# Reading a nanobody interface with a Streptomyces protein

The starting design is a 119-residue nanobody (VHH) that sits against a peptidoglycan binding-like domain-containing protein from Streptomyces, using all three CDR loops and part of its framework.

Target sequence, possibly one domain of the protein: MTAGAAVLTVGLGASPASAKASDGFVRGYDKFTDDFDDEGTLSTTVNEKSNATCLWQSILWAEGINASRDSVDGVFGDRTAEATRILQDRWGLTNDGVVGKGTFAEAGDRLEYRNGSTFRGEELGVTYRGSKYAIWLYRDVQGRYQFRDGNGDMRIAGYDHWTCTT

Starting nanobody: DVQLVESGGGLVQAGGSLRLSCAASGFTFSSTDMYWGRQAPGKGREWVSGIRDSVENIAYASSVKGRFTISRDNAKNTLYLQMNNLKPEDTALYYCAKVINRKALEFYWGQGTQVTVSS

Predicted complex (target, then binder):
């Protein structure tokens, strides 16, 4: 009986050269391990009301910093900035309370395969493995990241819209 | 040693059913996420379904949703795939798998069991 280790190779490829890889959403293609490398910015003054902010707040919750679901409201206020500084300190990053490329990329290192395919045009299930909790993420056929908000409703992590609720 | 042994494949008419089994050993089955994949002639291996350990997220490829059902029996260290309403395009070598490295997408695969669906 021969069973052996094999890589589930679901796709080869670099992200295609495009005018805007993010195009208003937290987005990725092909391998998921670099999907958060070009994301951001989120701050008290940039994309401060957005589903992308809601995703970030869910990450803060998964890291055990935001203990209440009330803080996952998609509004990047002073409390979210302070929580972000705490996580940045934990990760050895500049603790400016601003989720730029470096901070978002560090979160991306905690993504793990769950199910599905990395091929372009196919759905991919990914887990964000926080230090305290895990979050199920969904990369749709257009490469956009989706997640369940505090009420359990599925949301697309867009920078330009704010529909998530607590 | 990790071993995954698939069985239950065969020749079946379109519209028919088959139940695949995967006998697992060499690891703690009850705490391990398990998957089915398949490889059709001339194609690469594709993901079919997955089942998590305790509070399971069960997931299916869109091409099989509603027709296939994944299940597990932790007491028998066995993974199952119930395949109903089979179609010729389901013809493939079916593999069970366990993940080794979720970042590198490394899996242990069984030897596979052939499913052939005739018209």

Numbering is sequential along each chain and follows no antibody scheme. Every structure and outcome described here comes from computational prediction, and none has been measured.

The nanobody's Tyr35, Trp47, Ala59 and Arg102 gather around the target strand running from Leu111 to Asn115. Its Leu105, Phe107 and Trp109 make backbone hydrogen bonds with the target's N-terminal segment. Each design below is compared with the parent sequence, meaning the best one up to that point.

## CDR2 and CDR3 on the target surface

The first design, N57Y in CDR2, is predicted to be deleterious. The binder's Asn57 rests against target Trp136, whereas the tyrosine version has no reliably placed complex. A ring beside a tryptophan can be attractive, but this site may not accommodate one.

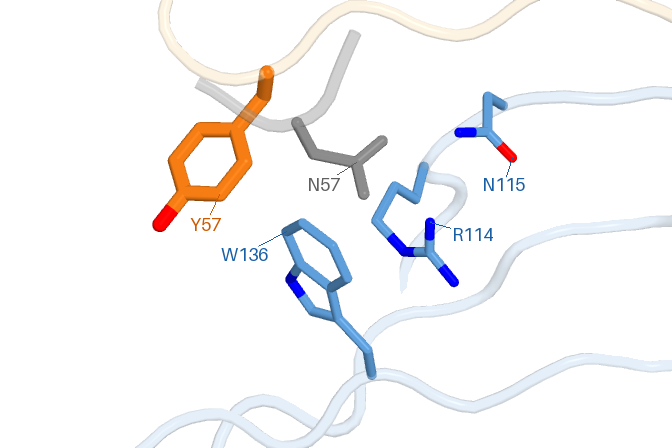
N57Y with target Arg114, Asn115 and Trp136, showing the old side chain in gray, the new one in orange and target residues in blue. Each close-up shows one of several predicted models, with close polar atoms joined by dashes; only those that persist from model to model count as bonds in the text.

L105P, in CDR3, is predicted to be strongly beneficial and enters the parent sequence. Leucine contacts target Phe32 and Tyr113 and makes a backbone hydrogen bond with target Leu8. Proline, which has no backbone NH, keeps only the Tyr113 contact, and the binder's Ile100 and Phe107 also let go of the target's N-terminal segment. These losses do not explain the gain. Proline may instead stiffen CDR3 in a shape that suits the strand.

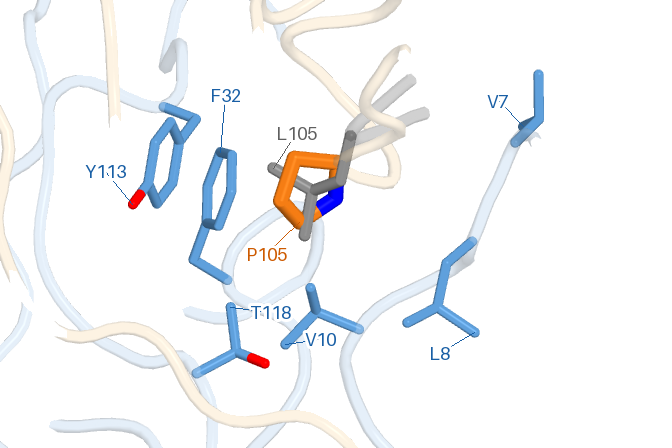
L105P with target Val7, Leu8, Val10, Phe32, Tyr113 and Thr118.

## Around the target strand

Changing CDR1 with Y35Q is predicted to be deleterious. The binder's Tyr35 lies against target Tyr113 and Asn115 and hydrogen bonds to the backbone of target Arg114. Glutamine offers a hydrogen bond to Tyr113 in their place, but the nanobody moves, and its Arg102 loses both its contact with target Glu112 and its side-chain bond to the Tyr113 backbone.

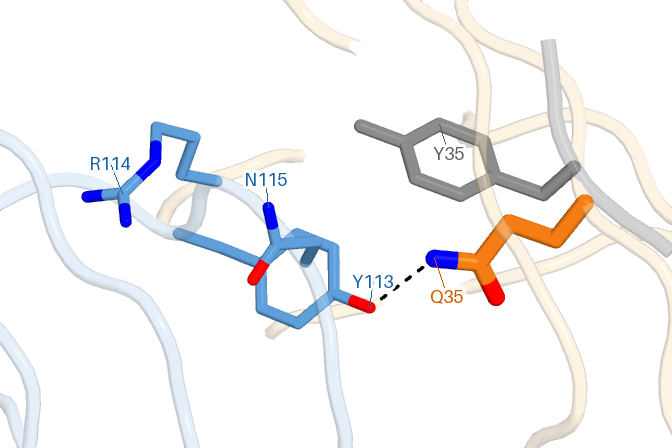
Y35Q with target Tyr113, Arg114 and Asn115.

The prediction for Y35N is deleterious too. This shorter amide only grazes target Tyr113. As the binder repositions, its Val99 picks up Tyr113 and its Arg52 comes away from target Arg114. Neither amide seems able to replace tyrosine's combination of a broad ring and a far-reaching hydroxyl.

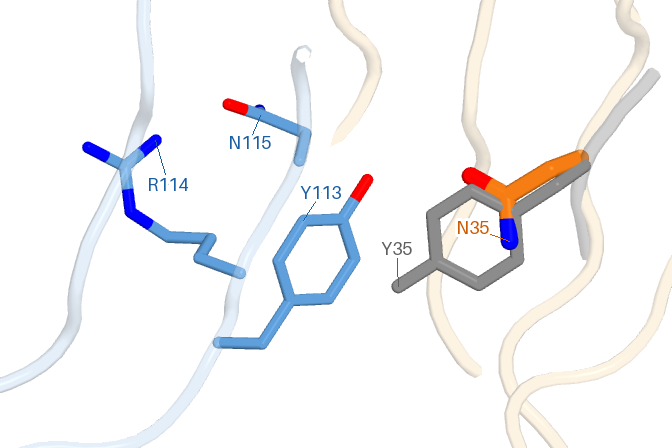
Y35N beside target Tyr113, Arg114 and Asn115.

In CDR2, A59Y is predicted to be strongly deleterious. The alanine methyl group sits against target Asn115, and with tyrosine there the complex cannot be placed with confidence. The likely reason is too little room for an aromatic ring.

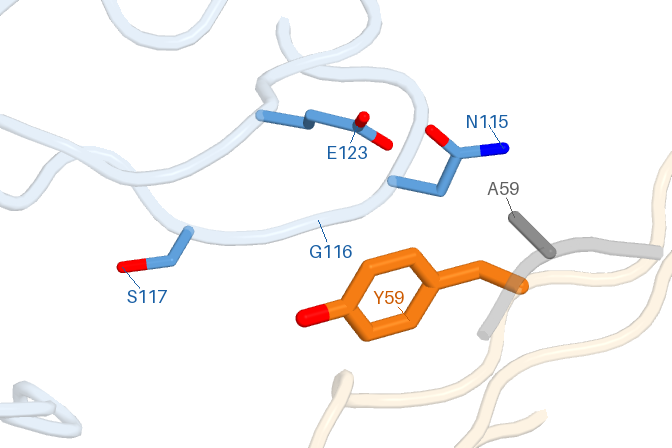
A59Y with target Asn115, Gly116, Ser117 and Glu123.

Pairing Y35F with P105L gives a design predicted to be strongly deleterious. Both parent residues touch target Tyr113, and no dependable arrangement emerges for their replacements. The pair removes the hydroxyl that bonds to the backbone of target Arg114 and undoes the helpful proline, so this design alone cannot apportion the damage.

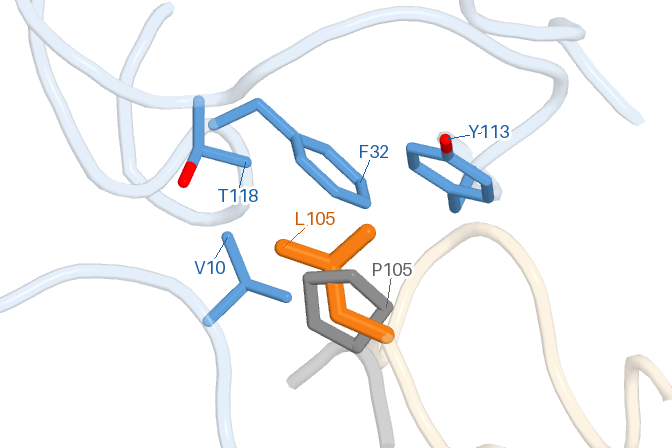
P105L laid onto the earlier design's pose, with target Val10, Phe32, Tyr113 and Thr118.

## Along the CDR2 and CDR3 loops

E106Y in CDR3 has a strongly deleterious predicted effect. The binder's Glu106 has no persistent target contact in the parent sequence, yet tyrosine leaves the binding geometry uncertain. The contacts offer no explanation, though an effect on the shape of the loop is possible.

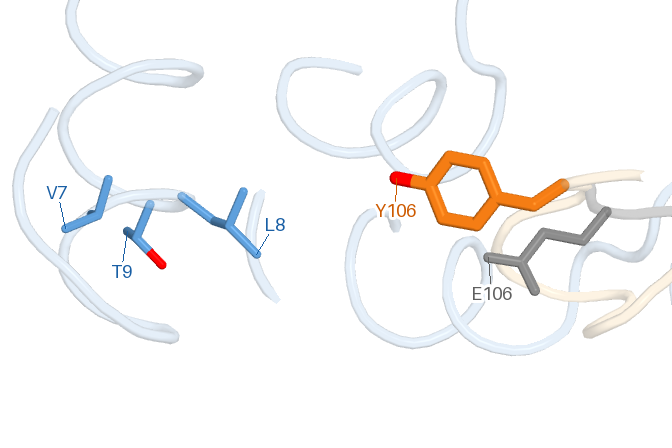
E106Y with target Val7, Leu8 and Thr9.

The CDR2 change V55G is predicted to be beneficial and is carried forward. Neither valine nor glycine consistently touches the target, so the gain is presumably indirect. Glycine can adopt backbone angles that a branched valine resists, which may help CDR2 turn.

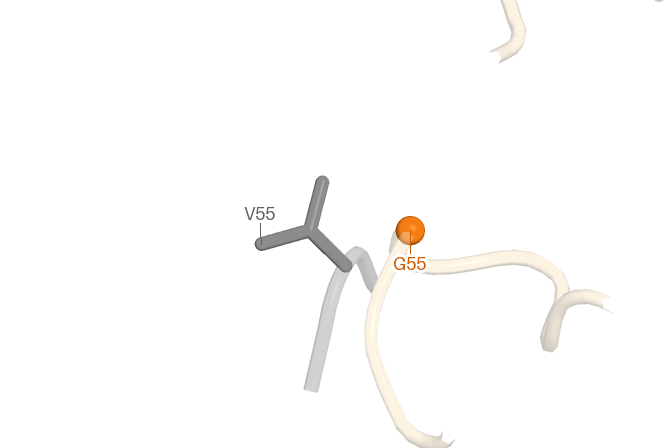
V55G, with no target residue close enough to draw.

On this updated parent sequence, N57Y is again predicted to be deleterious. Here the binder's Asn57 hydrogen bonds to target Arg114, rests against that residue and target Trp136, and bonds through its backbone to target Asn115. Tyrosine holds no lasting contact. The binder shifts, and its Tyr35 and Gly50 both lose their interactions with Asn115, suggesting that the compact amide fits where a ring does not.

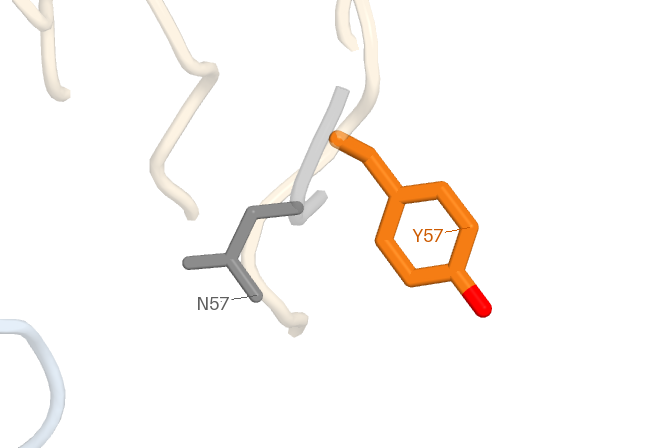
N57Y with the old binder laid onto the new pose and no target residue near enough to draw.

S54G, also in CDR2, is predicted to be neutral, and the parent sequence keeps serine. Neither residue engages the target steadily. Extra backbone freedom apparently does not help everywhere in this loop.

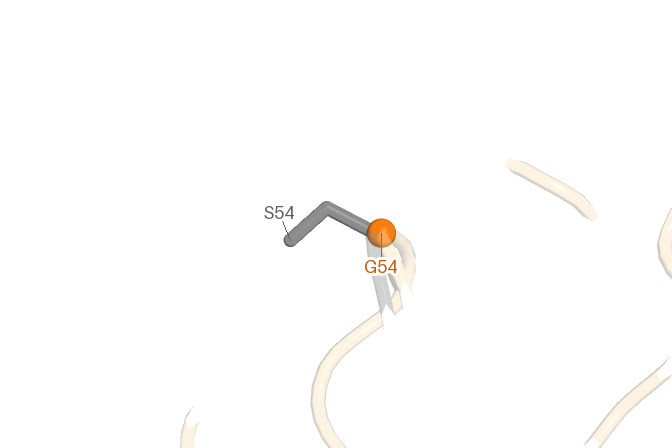
S54G with the old binder laid onto the new pose and no target residue within drawing range.

For F107L in CDR3, the predicted effect is strongly deleterious. The binder's Phe107 lies against target Tyr113, while the leucine design yields no trustworthy placement. Leucine is still hydrophobic, so the size and flat face of the ring probably matter, whether for meeting Tyr113 or for supporting CDR3.

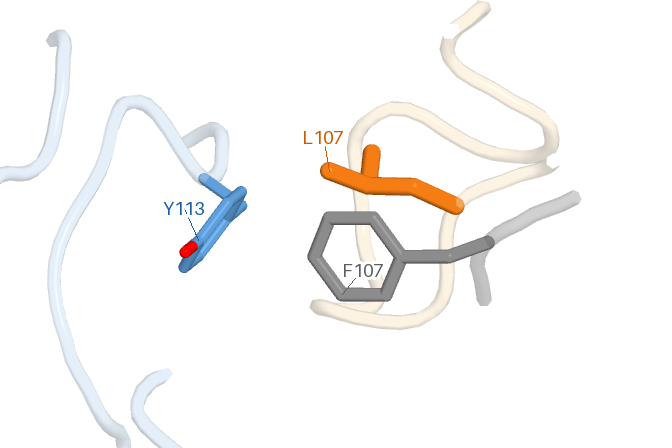
F107L beside target Tyr113.

## Facing target Arg114 and Asn115

G50Q, at the start of CDR2, is predicted to be strongly deleterious. Glycine bonds through its backbone to target Asn115. Glutamine looks busier, touching Asn115 and hydrogen bonding to both it and the backbone of target Arg114. However, the binder is displaced, and its Asn57 loses its hydrogen bonds to those same two residues. A plausible reading is that fitting in the side chain costs more than its new contacts return.

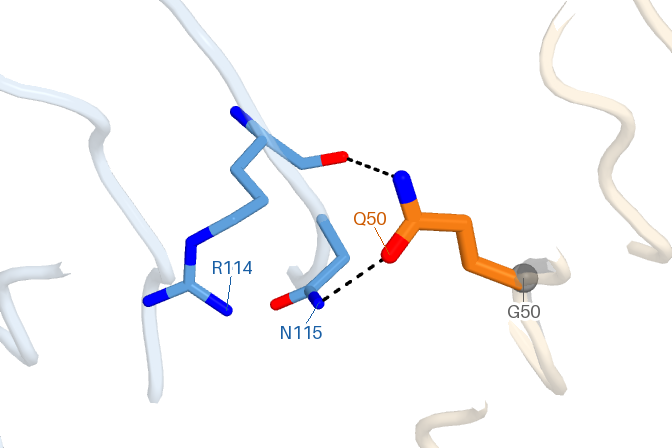
G50Q with target Arg114 and Asn115, the old binder laid onto the new pose.

Together, the CDR2 changes I58Q and A59V are predicted to be neutral, and neither is kept. Position 58 goes from brushing target Asn115 to having no regular contact, while valine at 59 rests on Asn115 as alanine does. The binder shifts, and its Gly50 and Asn57 lose their hydrogen bonds to the target strand. The contacts do not show why that loss is tolerated here, which is a reason not to treat those bonds as indispensable.

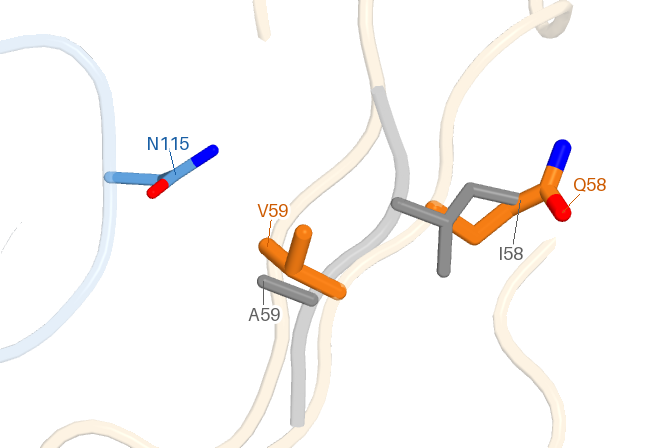
A59V and I58Q with target Asn115.

Combining I51V and R52T in CDR2 is predicted to be beneficial, and both join the parent sequence. Position 51 only skims target Asn115 before and after. At 52, arginine lies against target Trp136, whereas threonine lies against target Arg114. A short, uncharged side chain may be a better neighbor for that arginine, and in the starting design the binder's Arg52 is also near the like charge of target Arg129. Neither change is tested alone, so the credit belongs to the pair.

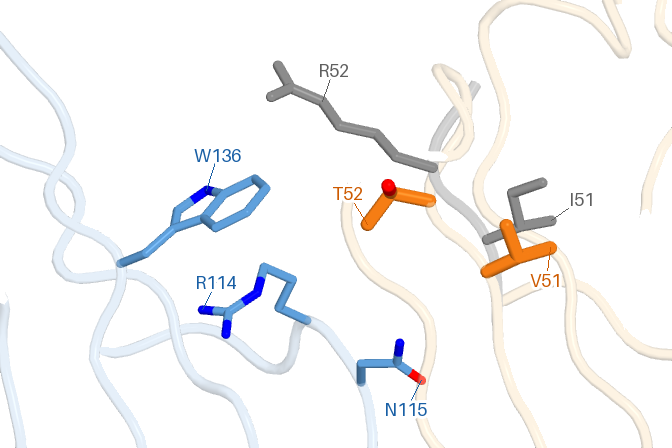
R52T and I51V with target Arg114, Asn115 and Trp136.

Made by itself, Y35F is predicted to be strongly deleterious. Phenylalanine touches target Arg114, but lacks tyrosine's hydrogen bond to that residue's backbone and its contacts with target Tyr113 and Asn115. The binder moves, its Thr52 leaves Arg114, and its Lys65 loses a salt bridge with target Glu123. Since only a hydroxyl is removed, that group probably helps set the position of the whole nanobody, consistent with neither amide at 35 preserving its bond.

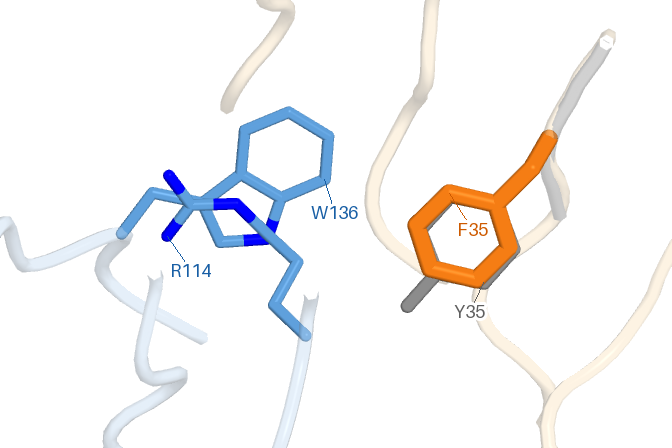
Y35F with target Arg114 and Trp136, the old binder laid onto the new pose.

A design with G50S and N57T is predicted to be deleterious. Serine makes only slight contact with target Asn115, without glycine's backbone bond. Threonine stays against target Trp136 but gives up asparagine's bonds to target Arg114 and Asn115. In the shifted complex, the binder's Trp47 trades target Ser117 for Asn115, and its Val99 and Pro105 gain target Tyr113 and Thr118, respectively. Its Thr52 loses Arg114, and its Ser62 loses a backbone bond to target Glu122. The new packing seems not to repay the losses, though either change could be responsible.

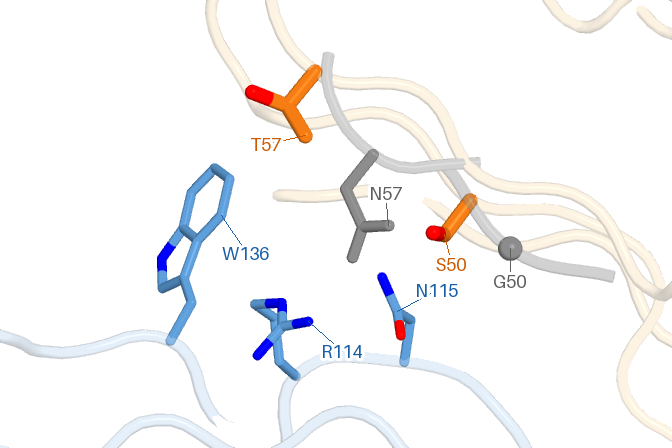
N57T and G50S with target Arg114, Asn115 and Trp136.

## The interface as a whole

The best design of the series carries I51V, R52T, V55G and L105P. Together they are predicted to be strongly beneficial relative to the start, and the interface is modelled with confidence.

Final nanobody: DVQLVESGGGLVQAGGSLRLSCAASGFTFSSTDMYWGRQAPGKGREWVSGVTDSGENIAYASSVKGRFTISRDNAKNTLYLQMNNLKPEDTALYYCAKVINRKAPEFYWGQGTQVTVSS

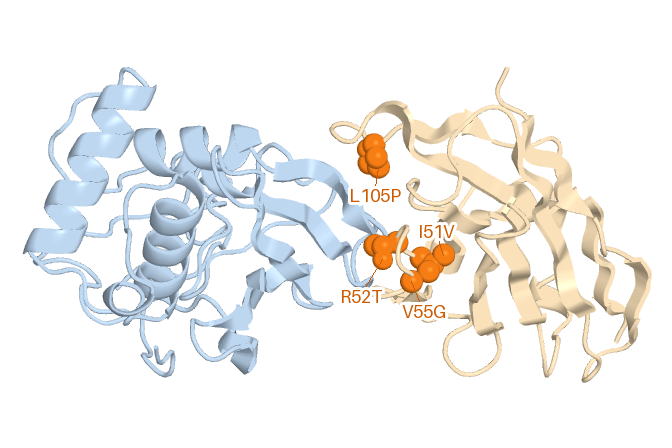
The whole final complex, with the target in pale blue, the binder in pale orange and side chains that differ from the start as orange spheres.

The predictions favor a binder that surrounds target Tyr113 and hydrogen bonds along its strand. That calls for tyrosine at binder position 35, with both ring and hydroxyl, proline at 105 and an aromatic phenylalanine at 107. The binder's Arg102 bonds to the target backbone at Tyr113, and its Lys103 does so at Asp109 and Leu111. From the framework, Trp47 covers target Gly116 and Ser117, Ser62 bonds to target Glu122, and Lys65 pairs with target Glu123. These last five binder positions are never varied, so their preferences remain open.

In CDR2, the predictions favor compact residues: glycine at 50, the valine and threonine pair at 51 and 52, glycine at 55, asparagine at 57 and something small at 59. They argue against bulk at 50, 57 or 59, tyrosine at 106, and even the conservative-looking swaps to phenylalanine at 35 or leucine at 107.